Target, the biotin carboxyl carrier protein subunit of acetyl-CoA carboxylase (Terrabacteria group): MEIVAPLTGNVWRILVSEGDVVSAGDTLVILESMKMEINVDTVFDGTVVKILKQEGEMVQGDEPLIILD

Starting nanobody, numbered sequentially along the chain: EVQLVESGGGLVQPGGSLRLSCAASGFTVSSYLMAWFRQAPGKEREGVSGIILRVNFTYYADSVKGRFTISSDNAKNTVYLQMNSLRPEDTAVYYCARVDESELDSPYDLDGIYWGKGTLVTVSS

Backbone model:
Amino acid sequence: MEIVAPLTGNVWRILVSEGDVVSAGDTLVILESMKMEINVDTVFDGTVVKILKQEGEMVQGDEPLIILD
Amino acid sequence: EVQLVESGGGLVQPGGSLRLSCAASGFTVSSYLMAWFRQAPGKEREGVSGIILRVNFTYYADSVKGRFTISSDNAKNTVYLQMNSLRPEDTAVYYCARVDESELDSPYDLDGIYWGKGTLVTVSS
């Protein structure tokens, strides 16, 4: 399962680590866009398998950020 | 031609409510990121809320979460901002914006945004 960026922005914070257990509604990433902080929440329960991006990296909408199992 | 026309601003007492409207023409609101920004006197323009209909995503500034709700009526090509529990610090000119994400080069840059004329909201006793 992939958690994707909902819009274009800069990865400001990654709030989880590989191996973390998450629940639907949890914020995994904070993006910066248009001078705002925008939360990227999971819609899935799961375990963080892989984090595909780094803090400071620009991403485009629909780009994968995190893989859950 | 692209036009964004805001309405619904006015004077309201603290704790009150207003509903802002943004009527768009020259493009389809469902095809873009549509957003509300505001600018208080002497302050920089700041983001308030946005909606991306294509992916069913909305976002809010922390200062307005739980009080403001963004929505759209695609048949009317119109975006709304329902503002509840208004506070004096919400006093500002509110701007509707169309955002072309392909024009965003930086999170600190508002280039690539098409602005409406603005509507004044004053929250005061």

All structures and binding effects described here are computed predictions, not experimental measurements.

## Candidate 1

The substitution is L33->G in CDR1, where the leucine packs against target L7 and M34. Per the model, L33->G probably lowers affinity for the target. G33 keeps no stable contact, and binder E101 rearranges its hydrogen bonding to target T8. Removing the side chain likely leaves a hydrophobic patch uncovered. The starting design remains the incumbent.

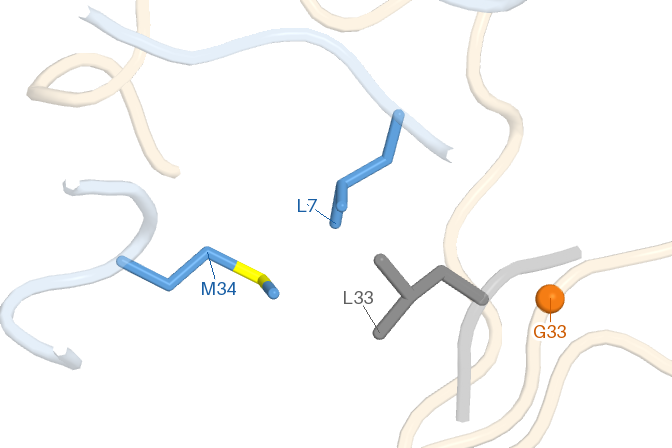
L33->G beside target L7 and M34, with the old side chain in gray, the new residue in orange and target residues in blue. In every panel, a dashed line is a polar contact in that particular model; only those that persist from model to model count as bonds in the text.

## Candidate 2

L110->V shortens a CDR3 leucine that lies against target M34 and K35. The variant's predicted affinity decreases sharply. The model cannot place it reliably on the target, so its contacts are unknown. Leucine's reach may be needed to cover M34 and the aliphatic stem of K35. The incumbent stands.

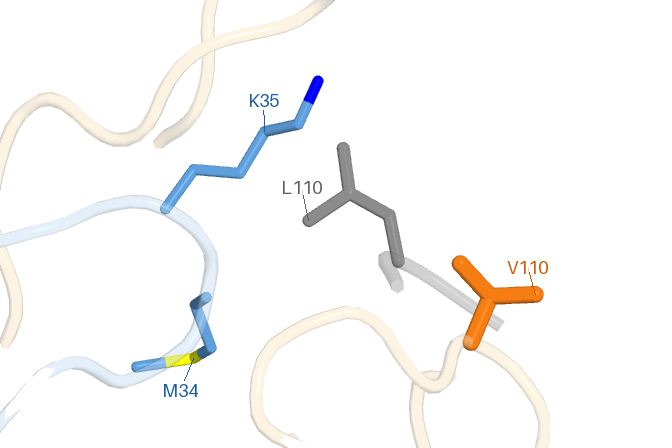
L110->V with target M34 and K35.

## Candidate 3

L104->M + Y108->F alters CDR3, where L104 grazes target S33 and M34, and Y108 packs against and hydrogen-bonds to target E32. The change seems to hurt predicted binding. M104 only brushes M34, while F108 packs on target N10 and E32 without the hydrogen bond. Binder P107 also shifts, losing its backbone bond to target K35. The missing hydroxyl is a plausible cause, but the methionine may contribute, and neither substitution is kept.

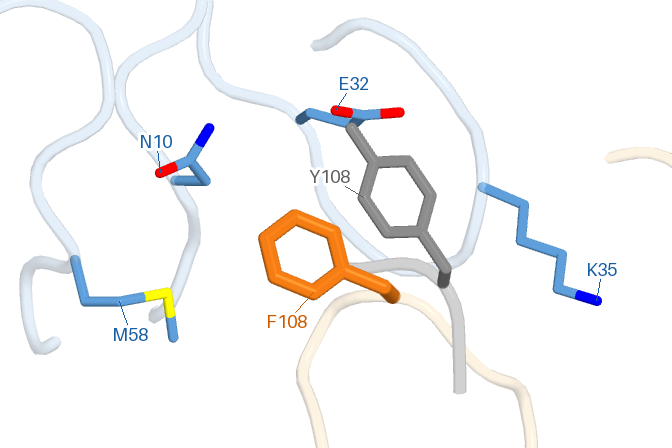
Y108->F with target N10, E32, K35 and M58.

## Candidate 4

This candidate carries E101->W + L110->E in CDR3. E101 rests on target L7 and hydrogen-bonds to the backbone and side chain of target T8, while L110 covers target M34 and K35. Following these substitutions, the binder is expected to bind far less tightly, and it is discarded. No reliable binding geometry emerges. Losing a hydrogen-bond acceptor at T8 or placing a charge against M34 could each be responsible.

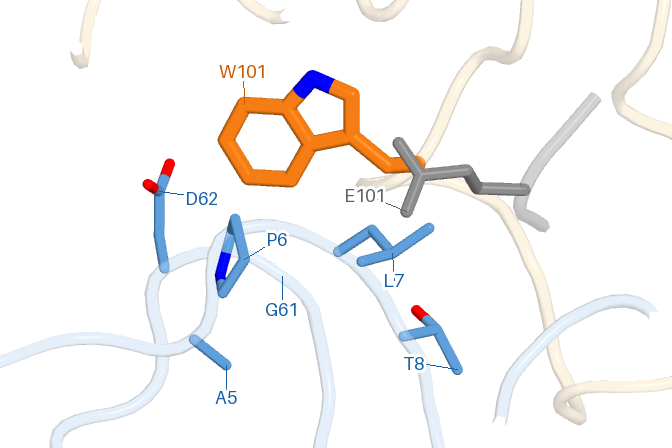
E101->W with target A5, P6, L7, T8, G61 and D62.

## Candidate 5

D109->S + I113->L replaces CDR3 residues that have no persistent contact with the target. The variant's predicted affinity probably rises above the incumbent's. L113 now packs on target M34, and S109 lightly touches M34 and K35. Fuller burial of the methionine is a likely benefit, although removing a negative charge near an acidic target may also help. Both substitutions are carried forward in the new incumbent.

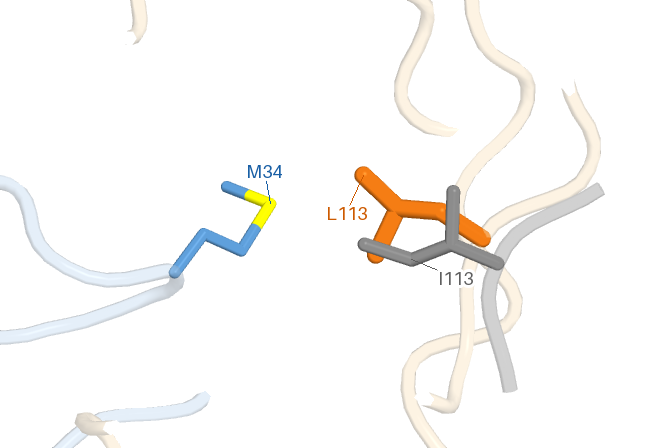
I113->L with target M34.

## Candidate 6

I52->V removes a methyl group from a CDR2 residue that packs against target L7. If tested, it should come out ahead of the incumbent, according to the model. V52 only skims target P6 and L7, but binder F57 now packs on L7. The smaller side chain may let the neighboring ring settle closer to the target. This candidate becomes the incumbent.

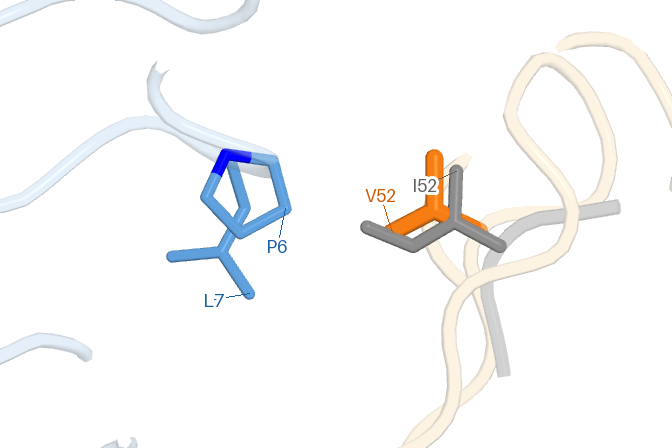
I52->V with target P6 and L7.

## Candidate 7

In the incumbent, CDR3 residue L104 packs against target T8 and M34, and the substitution is L104->V. Per the model, it probably reduces affinity. V104 retains T8 but no longer reaches M34, and added packing between binder V52 and target L7 does not compensate. Leucine's shape probably suits this spot better than a shorter, beta-branched chain, and L104 is retained.

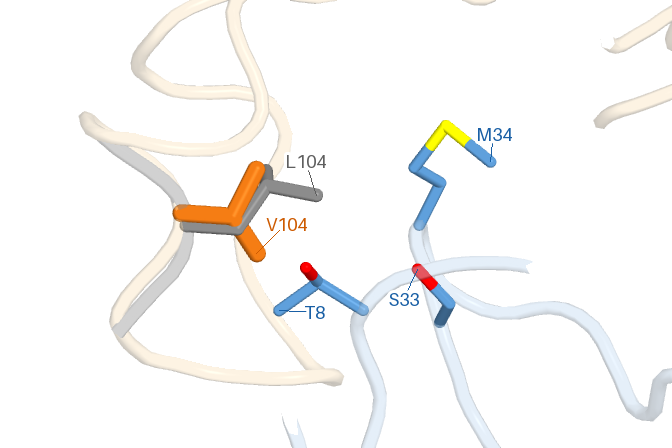
L104->V with target T8, S33 and M34.

## Candidate 8

L33->V + V99->R changes a CDR1 leucine touching target L7 and M34 and a CDR3 valine touching M34. The variant's computed affinity increases, and it becomes the incumbent.

V33 keeps only L7. R99 still packs on M34 and adds hydrogen bonds to target S33 and the backbone of target T8. Binder P107 gains packing on target T8, G9 and M58, while binder F57 and E101 lose theirs on L7. Arginine plausibly suits this site because its stem covers the methionine while its tip reaches polar groups. The smaller valine may make room for it, but the contributions are not separated.

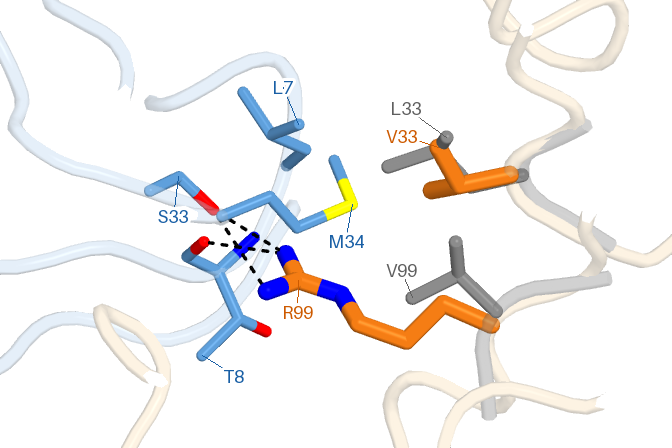
L33->V + V99->R with target L7, T8, S33 and M34.

## Candidate 9

R54->W + Y59->S lies in CDR2, where R54 forms a salt bridge with target D62 and Y59 packs on target M36 and I38. The change seems to hurt predicted binding badly, and it is dropped. W54 barely reaches D62, and S59 only grazes target E37 and I38. Binder Y108 also loses its packing and backbone hydrogen bond with target K35. Loss of the charge pair, the aromatic cover or both could explain the decline.

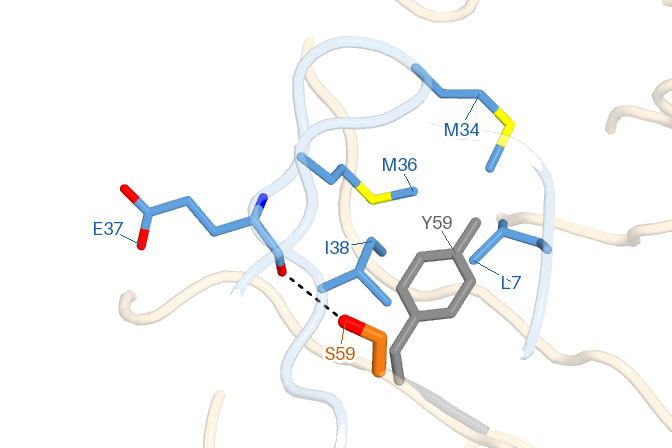
Y59->S with target L7, M34, M36, E37 and I38.

## Candidate 10

In V55->Y + E101->W, the CDR2 valine lightly contacts target P6 and D62, and the CDR3 glutamate hydrogen-bonds to target T8. Following these substitutions, the binder is predicted to bind much less tightly.

Y55 packs on target V4, P6 and D62 and hydrogen-bonds to D62, but W101 merely brushes target T8 and G61. The backbone bonds from binder P107 and Y108 to target M34 and K35 disappear. The new tyrosine contacts apparently cannot replace this CDR3 anchoring, and may themselves help to displace it. The incumbent is unchanged.

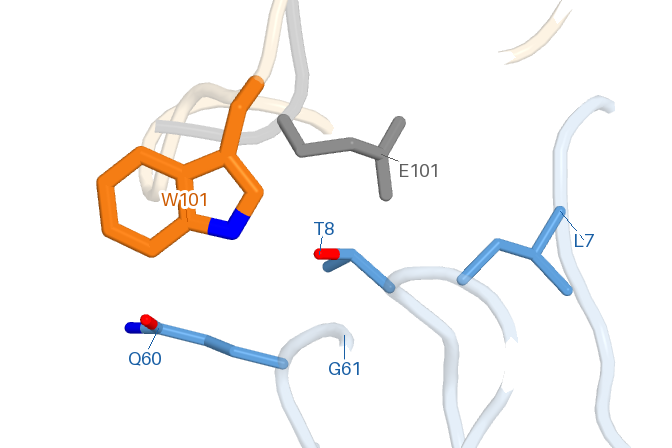
E101->W with target L7, T8, Q60 and G61.

## Candidate 11

V33->L + V52->L enlarges the CDR1 valine that packs on target L7 and the CDR2 valine that skims target P6 and L7. The variant's predicted affinity probably sinks far below the incumbent's. The model finds no dependable arrangement of the complex. Leucine at 33 is tolerated in the earlier designs, so crowding from L52, or between L33 and the newer binder R99, is a possible cause. Both valines stay.

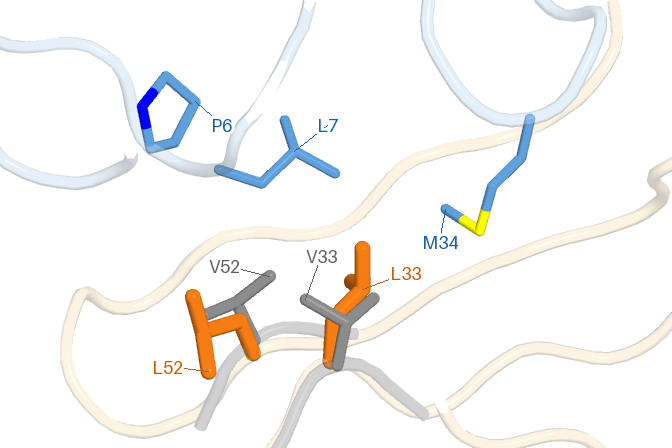
V33->L + V52->L with target P6, L7 and M34, the variant superimposed on the earlier design's pose.

## Candidate 12

R99->E + L104->D introduces acids into CDR3. R99 hydrogen-bonds to target T8 and S33 and packs on target M34, while L104 rests on T8. If tested, the pair is expected to come out far behind the incumbent. Neither new residue holds a contact, and binder E101 loses its hydrogen bonds to T8. Clustered carboxylates probably repel each other and the acidic target, besides removing nonpolar surface. The candidate is set aside.

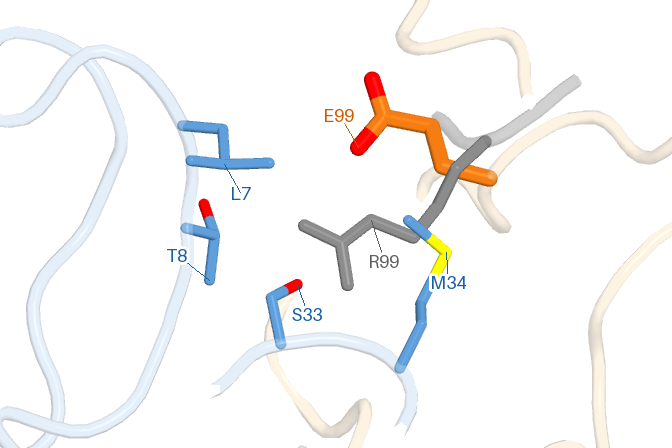
R99->E with target L7, T8, S33 and M34.

## Candidate 13

F57->W enlarges a CDR2 ring that sits on target P6 and I38. Per the model, F57->W probably lowers affinity substantially. W57 keeps those contacts and adds target L7, yet binder L104 leaves target T8 and binder Y108 loses its hold on target K35. The local contacts do not explain the result, although the bulkier ring may tilt the binder and unseat CDR3. F57 is retained.

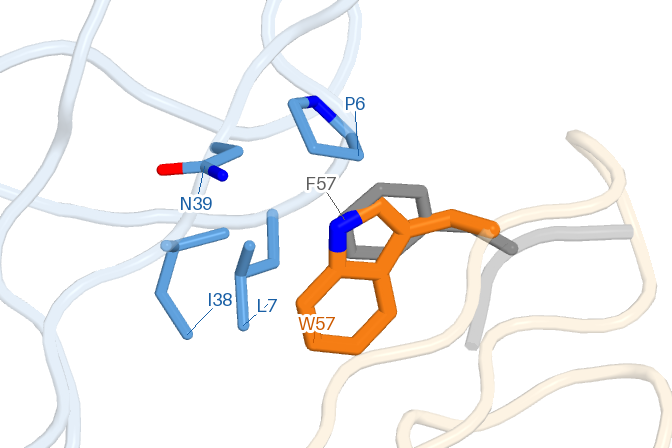
F57->W with target P6, L7, I38 and N39.

## Candidate 14

This candidate is V52->R + P107->N. V52 in CDR2 skims target P6 and L7, while P107 in CDR3 packs on target T8, G9 and M58 and forms a backbone hydrogen bond with target M34. The variant's modelled affinity decreases.

R52 gains a hydrogen bond to the P6 backbone and a salt bridge to target D62. However, N107 has no lasting contact, and binder V33, L104 and Y108 all lose packing. Proline's compact ring and its restraint on the loop may outweigh the new polar contacts, though neither substitution is examined alone. The incumbent holds.

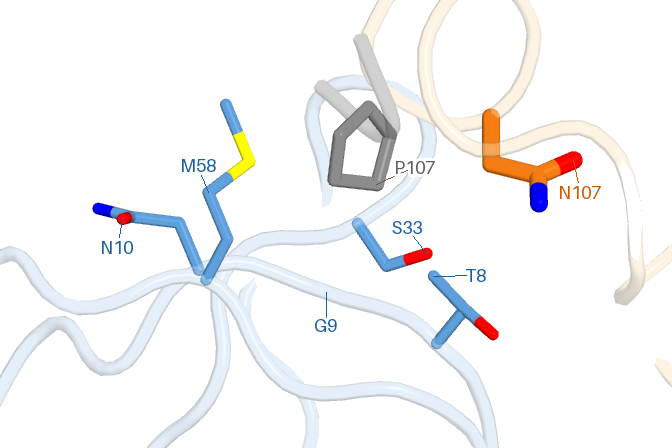
P107->N with target T8, G9, N10, S33 and M58.

## Candidate 15

D105->V + L110->D changes a CDR3 aspartate that brushes target M58 and the leucine that covers target M34 and K35. The change seems to hurt predicted binding severely, and it is not kept. V105 still only brushes M58, whereas D110 loses stable contact and binder Y108 releases K35. The aspartate forms no salt bridge with that lysine. Together with the valine and glutamate variants, this suggests that position 110 needs a hydrophobic chain of sufficient length.

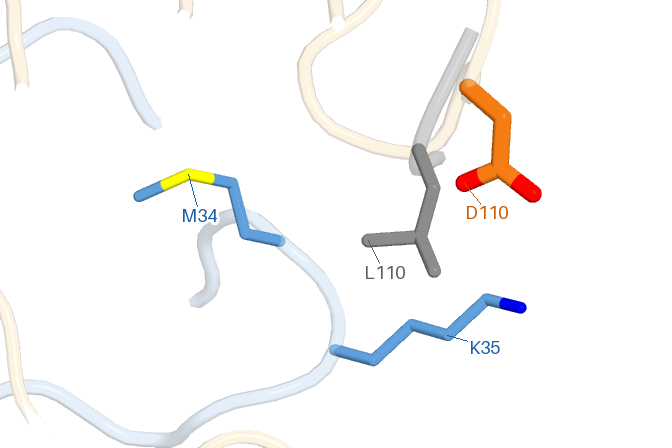
L110->D with target M34 and K35.

## Candidate 16

R54->Q + Y59->I replaces the CDR2 arginine paired with target D62 and the tyrosine lying on target M36 and I38. Following these substitutions, the binder is expected to bind far more weakly.

Q54 makes no steady contact. I59 preserves packing on M36 and I38 and adds target L7, but binder Y108 loses target K35 and binder L110 loses target M34. As in candidate 9, the salt bridge is absent, which suggests that it matters, although the tyrosine is replaced in both cases too. The incumbent stays.

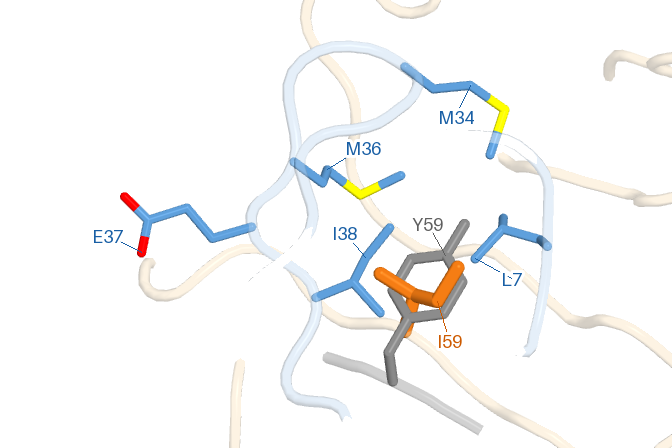
Y59->I with target L7, M34, M36, E37 and I38.

## Candidate 17

L104->Y puts an aromatic ring in place of the CDR3 leucine resting on target T8. The variant's computed affinity probably falls below the incumbent's. Y104 finds no stable contact, binder P107 moves from T8 toward target N10 and E32, and binder Y108 parts from target K35. The ring likely fits poorly and disturbs the loop. Leucine is kept, as no replacement here has matched it.

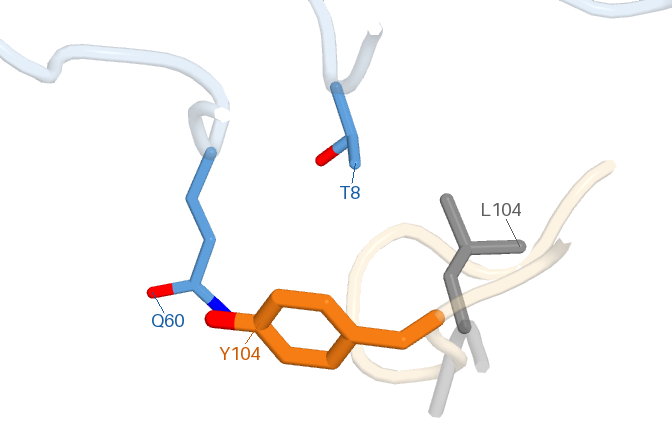
L104->Y with target T8 and Q60.

## Candidate 18

V52->L + E101->T changes the CDR2 valine skimming target P6 and L7 and the CDR3 glutamate hydrogen-bonded to target T8. If tested, it is predicted to come out far behind the incumbent. The binder adopts a different pose, in which L52 packs on P6 and L7 and T101 has no persistent contact. Threonine is probably too short to reach T8, and the leucine may push the binder out of position. Neither is carried forward.

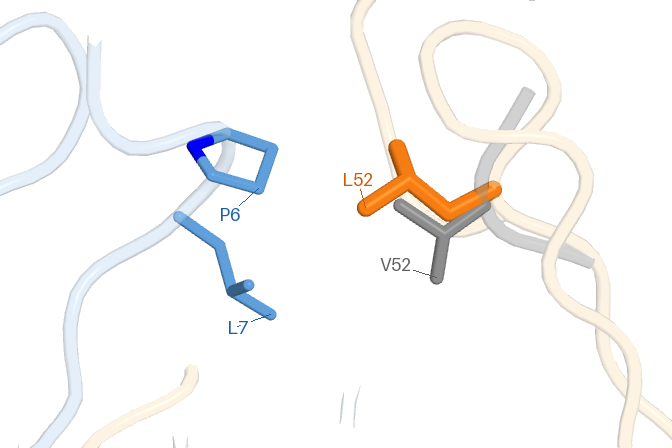
V52->L with target P6 and L7, the previous binder superimposed on the new pose.

## Final design and target preferences

The best design is candidate 8, which carries L33->V + I52->V + V99->R + D109->S + I113->L. It is predicted to bind much better than the starting design, with a confidently modelled interface.

Final sequence: EVQLVESGGGLVQPGGSLRLSCAASGFTVSSYVMAWFRQAPGKEREGVSGIVLRVNFTYYADSVKGRFTISSDNAKNTVYLQMNSLRPEDTAVYYCARRDESELDSPYSLDGLYWGKGTLVTVSS

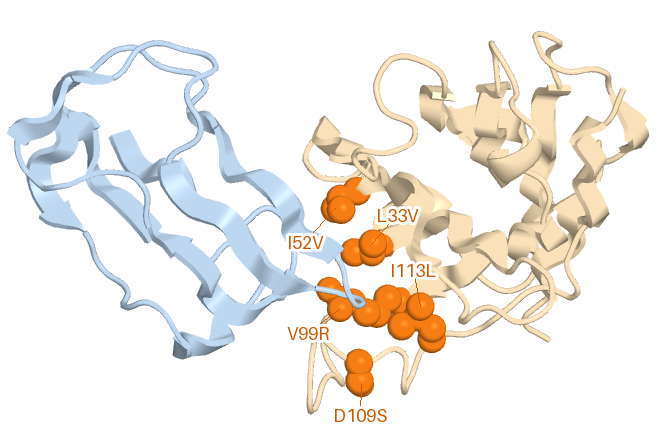
The final complex, with the target in pale blue, the binder in pale orange and side chains that differ from the start as orange spheres.

The predictions favor a hydrophobic enclosure around target M34, formed by binder F37, L110, L113 and the stem of R99, with leucine preferred at 110. Beside it, they favor long polar side chains, binder R99 and E101, that hydrogen-bond to target T8 and, for R99, target S33. Binder L104 and P107 add close packing at T8, and P107 and Y108 secure CDR3 through backbone bonds to target M34 and K35.

Near target L7, the favored design has small hydrophobic side chains, with valine at binder positions 33 and 52. Binder F57 and Y59 provide aromatic cover for target P6, M36 and I38, and binder R54 supplies a positive charge for target D62. The evidence for binder positions 54, 59, 99, 101, 107, 108 and 113 comes only from paired substitutions and is less certain.

The predictions disfavor glycine at binder position 33, leucine at 52, tryptophan at 57 or 101, replacement of L104, and acidic residues at 99, 104 or 110. Added contacts in CDR2 do not appear to pay when CDR3 loses its hold on target T8, M34 or K35.